Q: The target is a glycine zipper family protein from Parabacteroides: MKKSYYLLTSLLITAILFSCQSIFDQESKVSNNPQDYIGQLHNEGMDYILNEIIKLPKTKSGTKFFDIQYIKKTTISFMKKKELLNKQITKSAYNDTFPDSLNFSDVPISNLQKDYLIRLIDILTVPKEADIKTVTNNIIELENEILQNNNLGENECFPILCGCSVARYSAIYWNENLEKWRVNILGINKSQQKTITTKSGDPEEGFWDGVWDIAKEDAIGAALGALGGAGIGGIGAGPGAIGGGCIASGTEAAHKIF

The starting binder is a nanobody: QVQLQESGGGLVQAGGSLRLSCAASGRTSIVRVMGWFRQAPGKEREFVATIKLRDGSTYYTDSVKGRFTISRDNAKNTVYLQMNSLKPDDTAVYYCAARLYSGGVPNSDNLYFYWGQGTQVTVSS

Backbone model:
Amino acid sequence: MKKSYYLLTSLLITAILFSCQSIFDQESKVSNNPQDYIGQLHNEGMDYILNEIIKLPKTKSGTKFFDIQYIKKTTISFMKKKELLNKQITKSAYNDTFPDSLNFSDVPISNLQKDYLIRLIDILTVPKEADIKTVTNNIIELENEILQNNNLGENECFPILCGCSVARYSAIYWNENLEKWRVNILGINKSQQKTITTKSGDPEEGFWDGVWDIAKEDAIGAALGALGGAGIGGIGAGPGAIGGGCIASGTEAAHKIF
Amino acid sequence: QVQLQESGGGLVQAGGSLRLSCAASGRTSIVRVMGWFRQAPGKEREFVATIKLRDGSTYYTDSVKGRFTISRDNAKNTVYLQMNSLKPDDTAVYYCAARLYSGGVPNSDNLYFYWGQGTQVTVSS
């Protein structure tokens, strides 16, 4: 009787805890990723780049026009303002001193790092209606798995943790801001914005695929940027991740809008 | 996850033509760039050509420019390598490869995440 009573009480407490955990799965988890700040700076960089695009003169069609070289230049400008570049780079002309890591040149990526990045891409490969909190919580679970892998050194983890951080922050940023970018680049007012949003809701390579596709590009851009930045004579793994992420983000966003 | 299958290799005389195909299957929606690499006996694997699947932009190694053309059929998840004016130096195993991101113009095989098993091209003199 006493043993039976403890078993019933234990099962009830376990069921209550499991139910509470299910409820909390609907809320954002807190990341233990030590590189979480990379994703925050990535989103600050996106806002900076948009504010610079807004200053561009309109074409006759009312559209702002720019290319990848402009995105690279404004990314470097952001990084200078955040003091993320060493003094050798801050005195340089565009392209003559642009770090190789920010041009997505050949970087030393391992098969284990590729495997984790593939898993991150898989988490981001979701239906258009997928809940962003569920996706970002799944990325946090991957981050925890990476941090608990005793076979990975700190330098080996750093690029993939940067990719994870940028993926989470990028998905949130573009879910909230892709239409704002579209409106400002295409020169559309509030009335046209409502109409175009309704028409551009096409699920086939449309607006919703845009958010997840940009987040995937940003994650890989950040990871490759960290790898290139960590090299001899590079700008540092952290700055590389931010620059690589911002360039990937701005480039892919432009492709989705145009 | 992504599987790549090459076809179209074979034996051809110098000056001849071949068309290689690479069919992608599985989770093809994650693929951004597809390309061709080749490895001659006793040599390291080298870059040949790439195509970005979204916009069709292409990049070629210098030794094949004007002779090779990479193209795509997105409906079939397939890329092609049309090889004209073949030379004995083009003899190699040709590998199809896939990248999961669009950035840069990488000619390094280290940046490709998925690879086919290869198809032999032999150009006789």

Where do they meet?

A: All structures and outcomes here are computed predictions, untested by experiment. The binder's CDR1 lies against target I121, D122 and T125, and CDR2 reaches E252 and H255. CDR3 spans the target loop around D106 and the helical stretches carrying K114, I118, E217, I220 and L224.

Q: The first round is S29R/S102T/L111Y. Binder S29 grazes target T125, S102 hydrogen-bonds to E217, and L111 rests on L224. What happens?

A: The modelled interaction gets weaker. R29 forms a salt bridge with target D209, T102 keeps the E217 bonds, and Y111 adds a bond to the F104 backbone. However, binder S108 and Y112 lose hydrogen bonds, which may outweigh those gains.

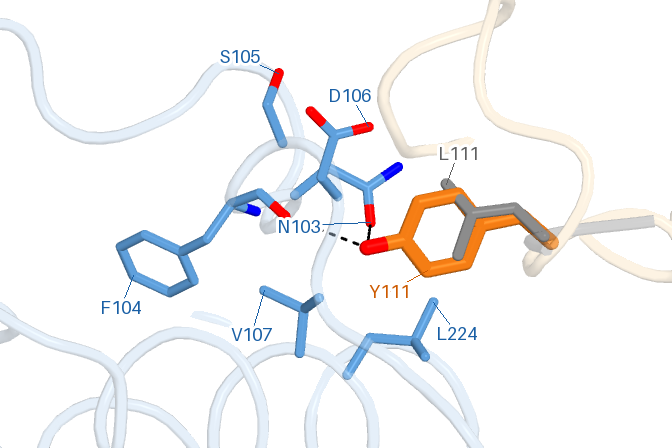
L111Y is shown near target F104 and L224, with the old side chain gray, the new one orange and target residues blue. These views use one predicted model apiece and draw its polar contacts as dashes; the description keeps to bonds found in a majority of the models.

Q: What about R32Y/R54K/V105L? Binder R32 pairs with target D213 and E217, R54 meets E252 and H255, and V105 has no steady partner.

A: It comes out behind the start in the prediction. Y32 and K54 both turn to target D213, and L105 touches S105. The original salt bridges are gone and K54 sits near target K256, so poorer charge matching is plausible.

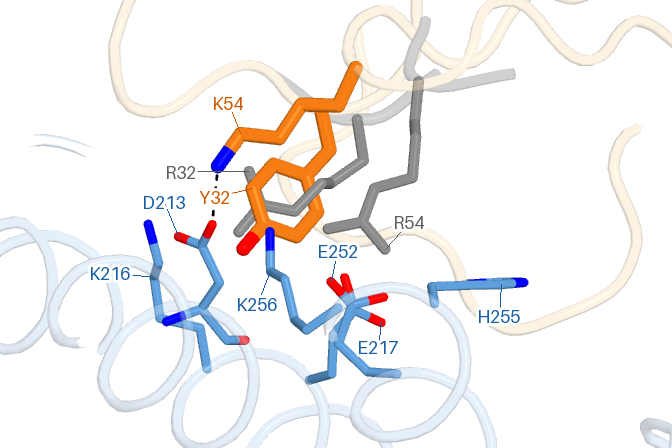
R32Y/R54K is shown with target D213, E217, E252 and K256.

Q: And R32Y/G104Q/Y112R? Besides R32's salt bridges, this involves binder G104, which brushes target N103 and F104, and Y112, whose backbone bonds to K114.

A: This is predicted to bind worse, in a different pose. Y32 now meets target I121, T125 and K216, Q104 bonds to S101, and R112 has no steady contact. With the whole binder repositioned, the cause is hard to isolate.

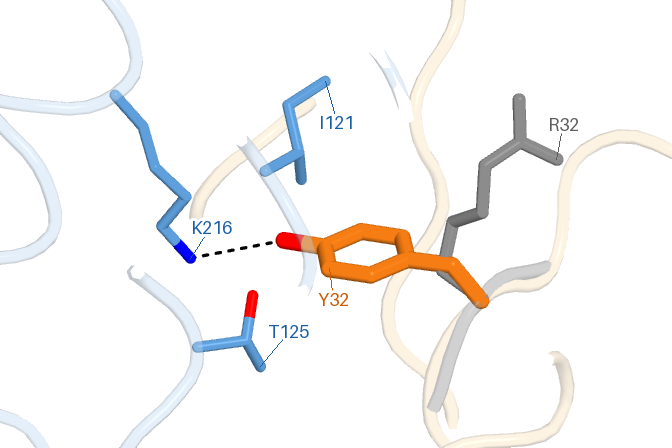
R32Y is shown near target I121, T125 and K216, with the old binder laid onto the new pose.

Q: What does N110E do alone? Binder N110 bonds to the backbone of target V107 and, through its own backbone, to K114.

A: The modelled interaction gets much weaker. The pose shifts, E110 only skims the target, and binder Y112 also loses its K114 bond. Asparagine's amide can donate a hydrogen bond whereas glutamate's carboxylate cannot, and nearby target D106 may repel the new charge.

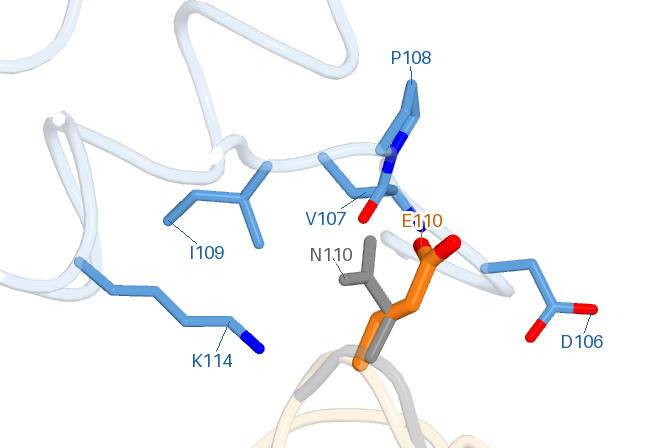
N110E is shown among target D106, V107 and K114.

Q: Next is G104F/S108K/Y112E. Binder G104 lies lightly against target N103 and F104, S108 bonds to D106, and Y112's backbone bonds to K114.

A: It falls far behind in the prediction. The binder cannot be placed reliably, so there are no new contacts to interpret. Losing glycine's flexibility or adding charges could disturb CDR3.

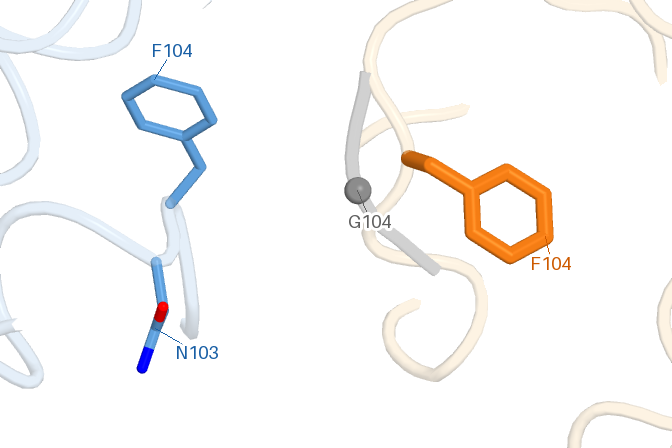
G104F is shown beside target N103 and F104.

Q: How about L100E/L111F/Y112W? Binder L100 grazes target I118, E217 and I220, while L111 meets L224 and Y112 meets K114.

A: Predicted binding is far worse, with no dependable pose. One suspect is E100, which would put a negative charge near two target isoleucines and acidic E217, though the larger rings could also crowd the interface.

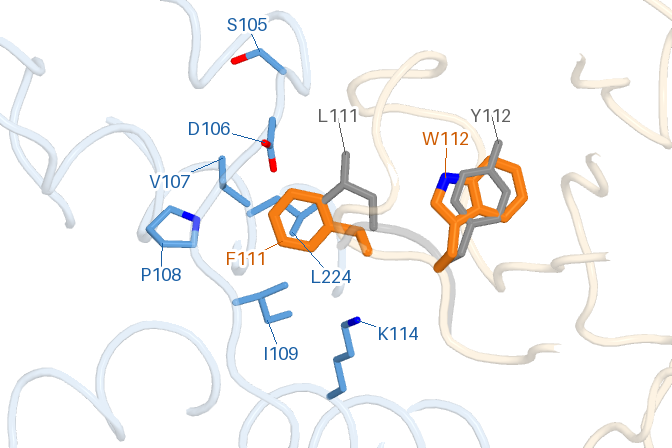
L111F/Y112W is laid onto the earlier pose, near target D106, K114 and L224.

Q: What of S29R/R32A/L111M? Binder S29 brushes target T125, R32 pairs with D213 and E217 close to positive K216, and L111 touches L224.

A: The modelled interaction gets stronger, and this replaces the start as the current lead. In a shifted pose, R29 pairs with target E204 and lies against F207, A32 grazes W208, and M111 keeps L224. Binder L100 gains target I118, while R54 trades E252 and H255 for D213. A small residue at 32 and a flexible one at 111 may let the binder settle better than aromatic rings do, but no replacement can take sole credit.

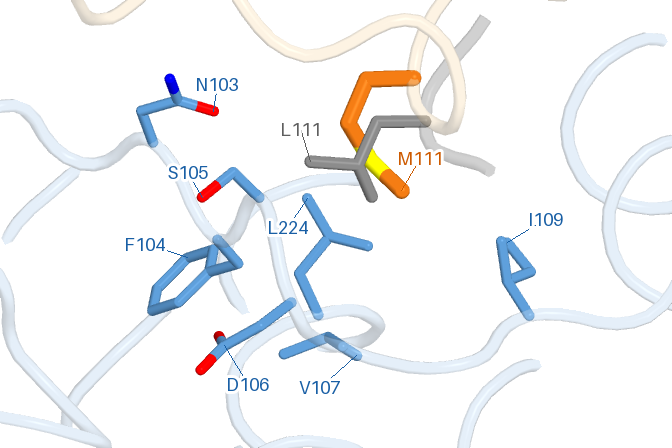
L111M is shown with target D106, V107, I109 and L224.

Q: On that lead comes Y101R/S102I/G104N. Binder Y101 rests on target I220 and L224, S102 bonds to E217, and G104 has no steady partner.

A: The prediction puts it far behind, without a trustworthy pose. Arginine would bring charge to a hydrophobic patch, and isoleucine lacks serine's hydroxyl for bonding to E217. Either could contribute.

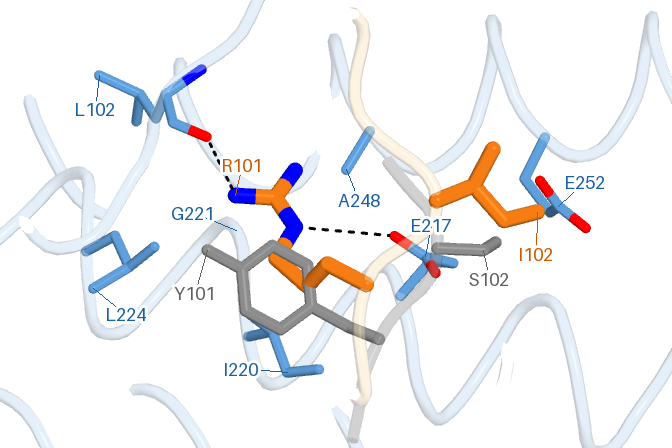
Y101R/S102I is shown with target E217, I220 and L224.

Q: And G103F alone? Binder G103 makes a backbone hydrogen bond to target E217.

A: It is predicted to bind better and becomes the current lead. F103 keeps that bond and adds contacts with target L102, E217, I220, G221 and A248. Target G221 and A248 take up little room, so the ring probably fills a largely hydrophobic hollow that the binder's glycine leaves empty.

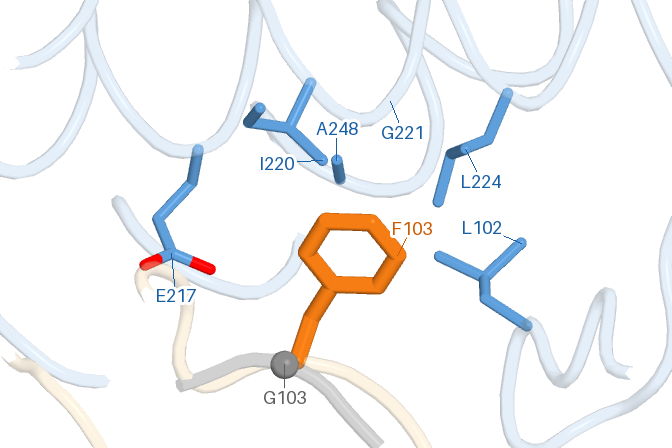
G103F is shown among target L102, I220, G221 and A248.

Q: What about G104L/N107L/F113L? Binder G104 skims target S101 and L102, N107 brushes N103, and F113 lies against K114 and I118.

A: The modelled interaction weakens greatly, and no reliable pose emerges. Leucine may cover the target helix less well than F113 does. Every variant so far replacing binder G104 also falls behind, though always alongside other changes.

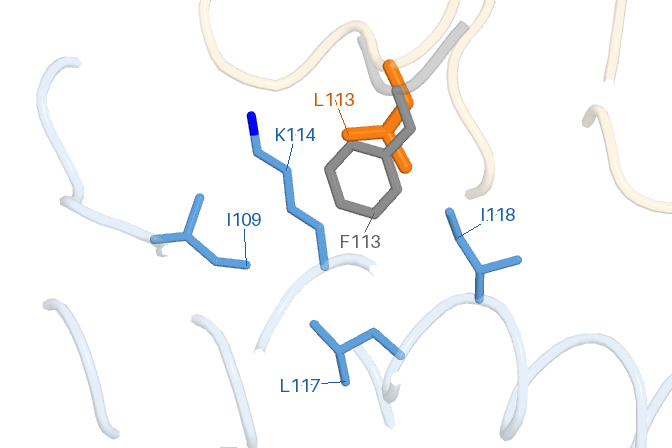
F113L is shown beside target K114, L117 and I118.

Q: Next is P106Y/N107F/Y112A. Binder P106 and Y112 have no steady contacts in the current lead, and N107 grazes target N103.

A: This comes out ahead in the prediction, and all three are carried forward. Y106 touches target S105, A112 restores the backbone bond to K114, and F107 finds no steady partner. Binder M111 gains target D106 and I109, and I30 gains I121. The benefit may come from how the loop settles, since a backbone bond needs no large side chain.

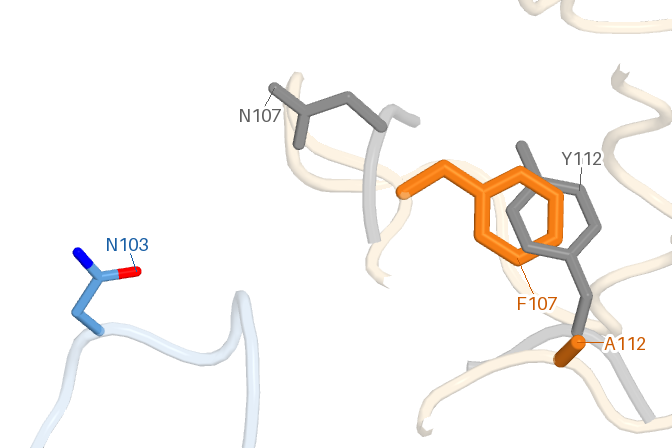
Y112A/N107F is shown with target N103.

Q: How does R27S/L100I/S102E fare? Binder R27 forms a salt bridge with target D122, L100 contacts I118 and I121, and S102 bonds to E217.

A: It is predicted to bind far worse, and its placement is uncertain. Serine cannot keep the salt bridge, and E102 would face another glutamate, so charge is a likely cause. The effect of L100I cannot be separated out.

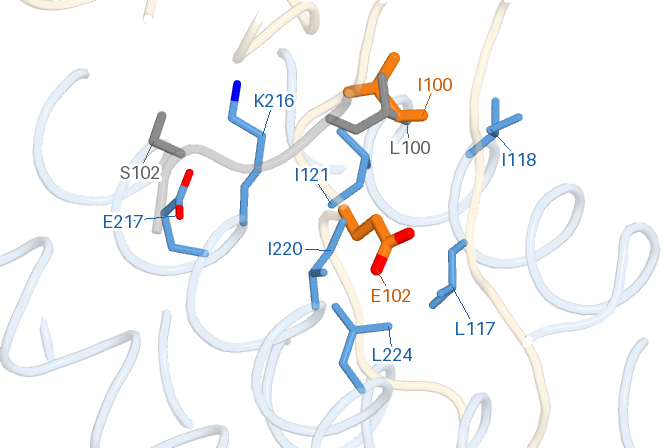
S102E/L100I is laid onto the earlier pose, near target I118, I121 and E217.

Q: And I30L/S108E/Y114F? Binder I30 touches target I121, D122 and T125, S108 touches D106, and Y114 rests on I118.

A: The prediction is essentially unchanged, so the current lead stays. L30 keeps target I121 and D122, E108 lies against S105, and F114 keeps I118. The two conservative replacements probably preserve enough packing, and the glutamate seems to avoid target D106.

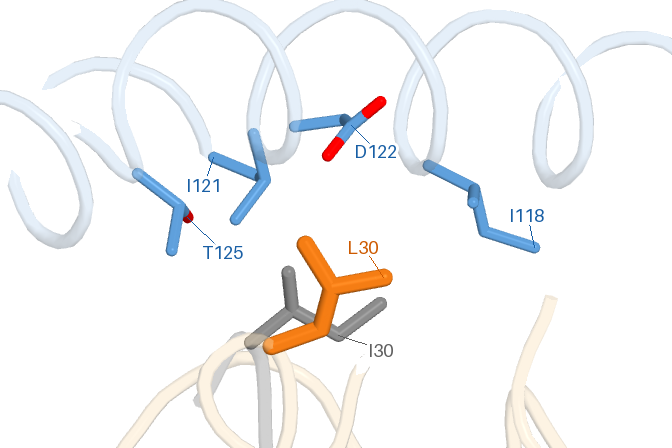
I30L is shown with target I121, D122 and T125.

Q: What about L100D/S108R/Y114K? Binder L100 meets target I118 and I121, S108 meets D106, and Y114 also meets I118.

A: The modelled interaction is far weaker, with no pose to rely on. Two side chains covering target I118 become charged, and burying them would probably cost favorable contact with water.

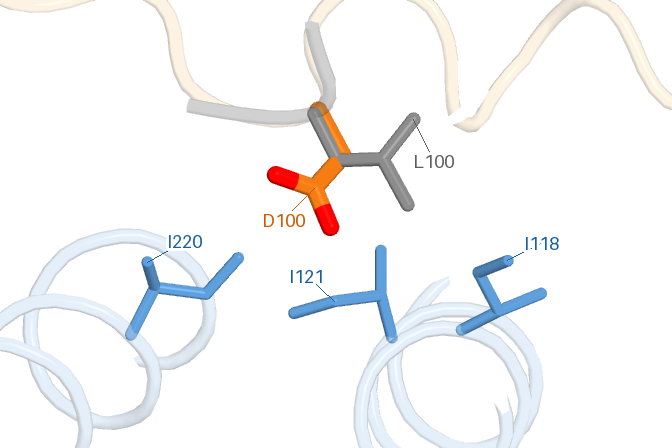
L100D is laid onto the earlier pose, near target I118, I121 and I220.

Q: Which design is best overall?

A: The one carrying S29R/R32A/G103F/P106Y/N107F/L111M/Y112A, predicted to bind far better than the start, with a confidently modelled interface: QVQLQESGGGLVQAGGSLRLSCAASGRTRIVAVMGWFRQAPGKEREFVATIKLRDGSTYYTDSVKGRFTISRDNAKNTVYLQMNSLKPDDTAVYYCAARLYSFGVYFSDNMAFYWGQGTQVTVSS

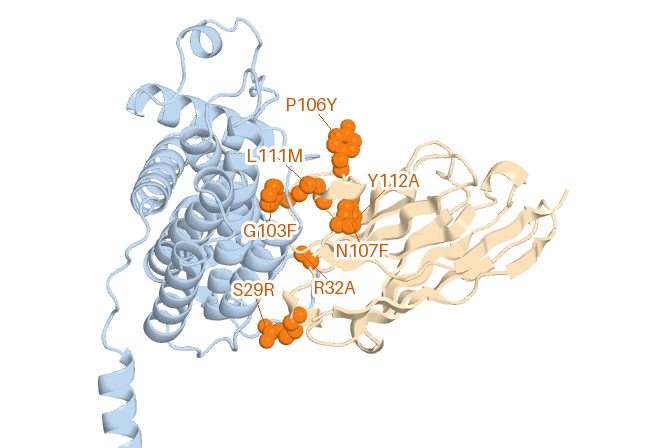
The whole final complex is shown with the target pale blue, the binder pale orange and side chains that differ from the start as orange spheres.

Q: What does this target want from a binder?

A: The predictions favor hydrophobic CDR3 side chains against the helices. Binder F103, the one gain isolated by a single replacement, ends up among target F104, I220, G221, L224 and A248. Aromatic Y101 and flexible M111 also cover target L224, while L100, F113 and Y114 gather around I118.

Polar contacts frame that core. Binder S102's hydroxyl and F103's backbone bond to target E217, N110 bonds to D106, V107 and K114, and small A112 offers its backbone to K114. At the edges, binder R27 pairs with target D122, R54 again pairs with E252, and an aliphatic residue at 30 covers I121.

The clearest thing the predictions disfavor is glutamate at binder position 110. Combined replacements also suggest avoiding charge at 100, 101, 102 and 114, avoiding aromatic rings at 32 and 111, and keeping glycine at 104.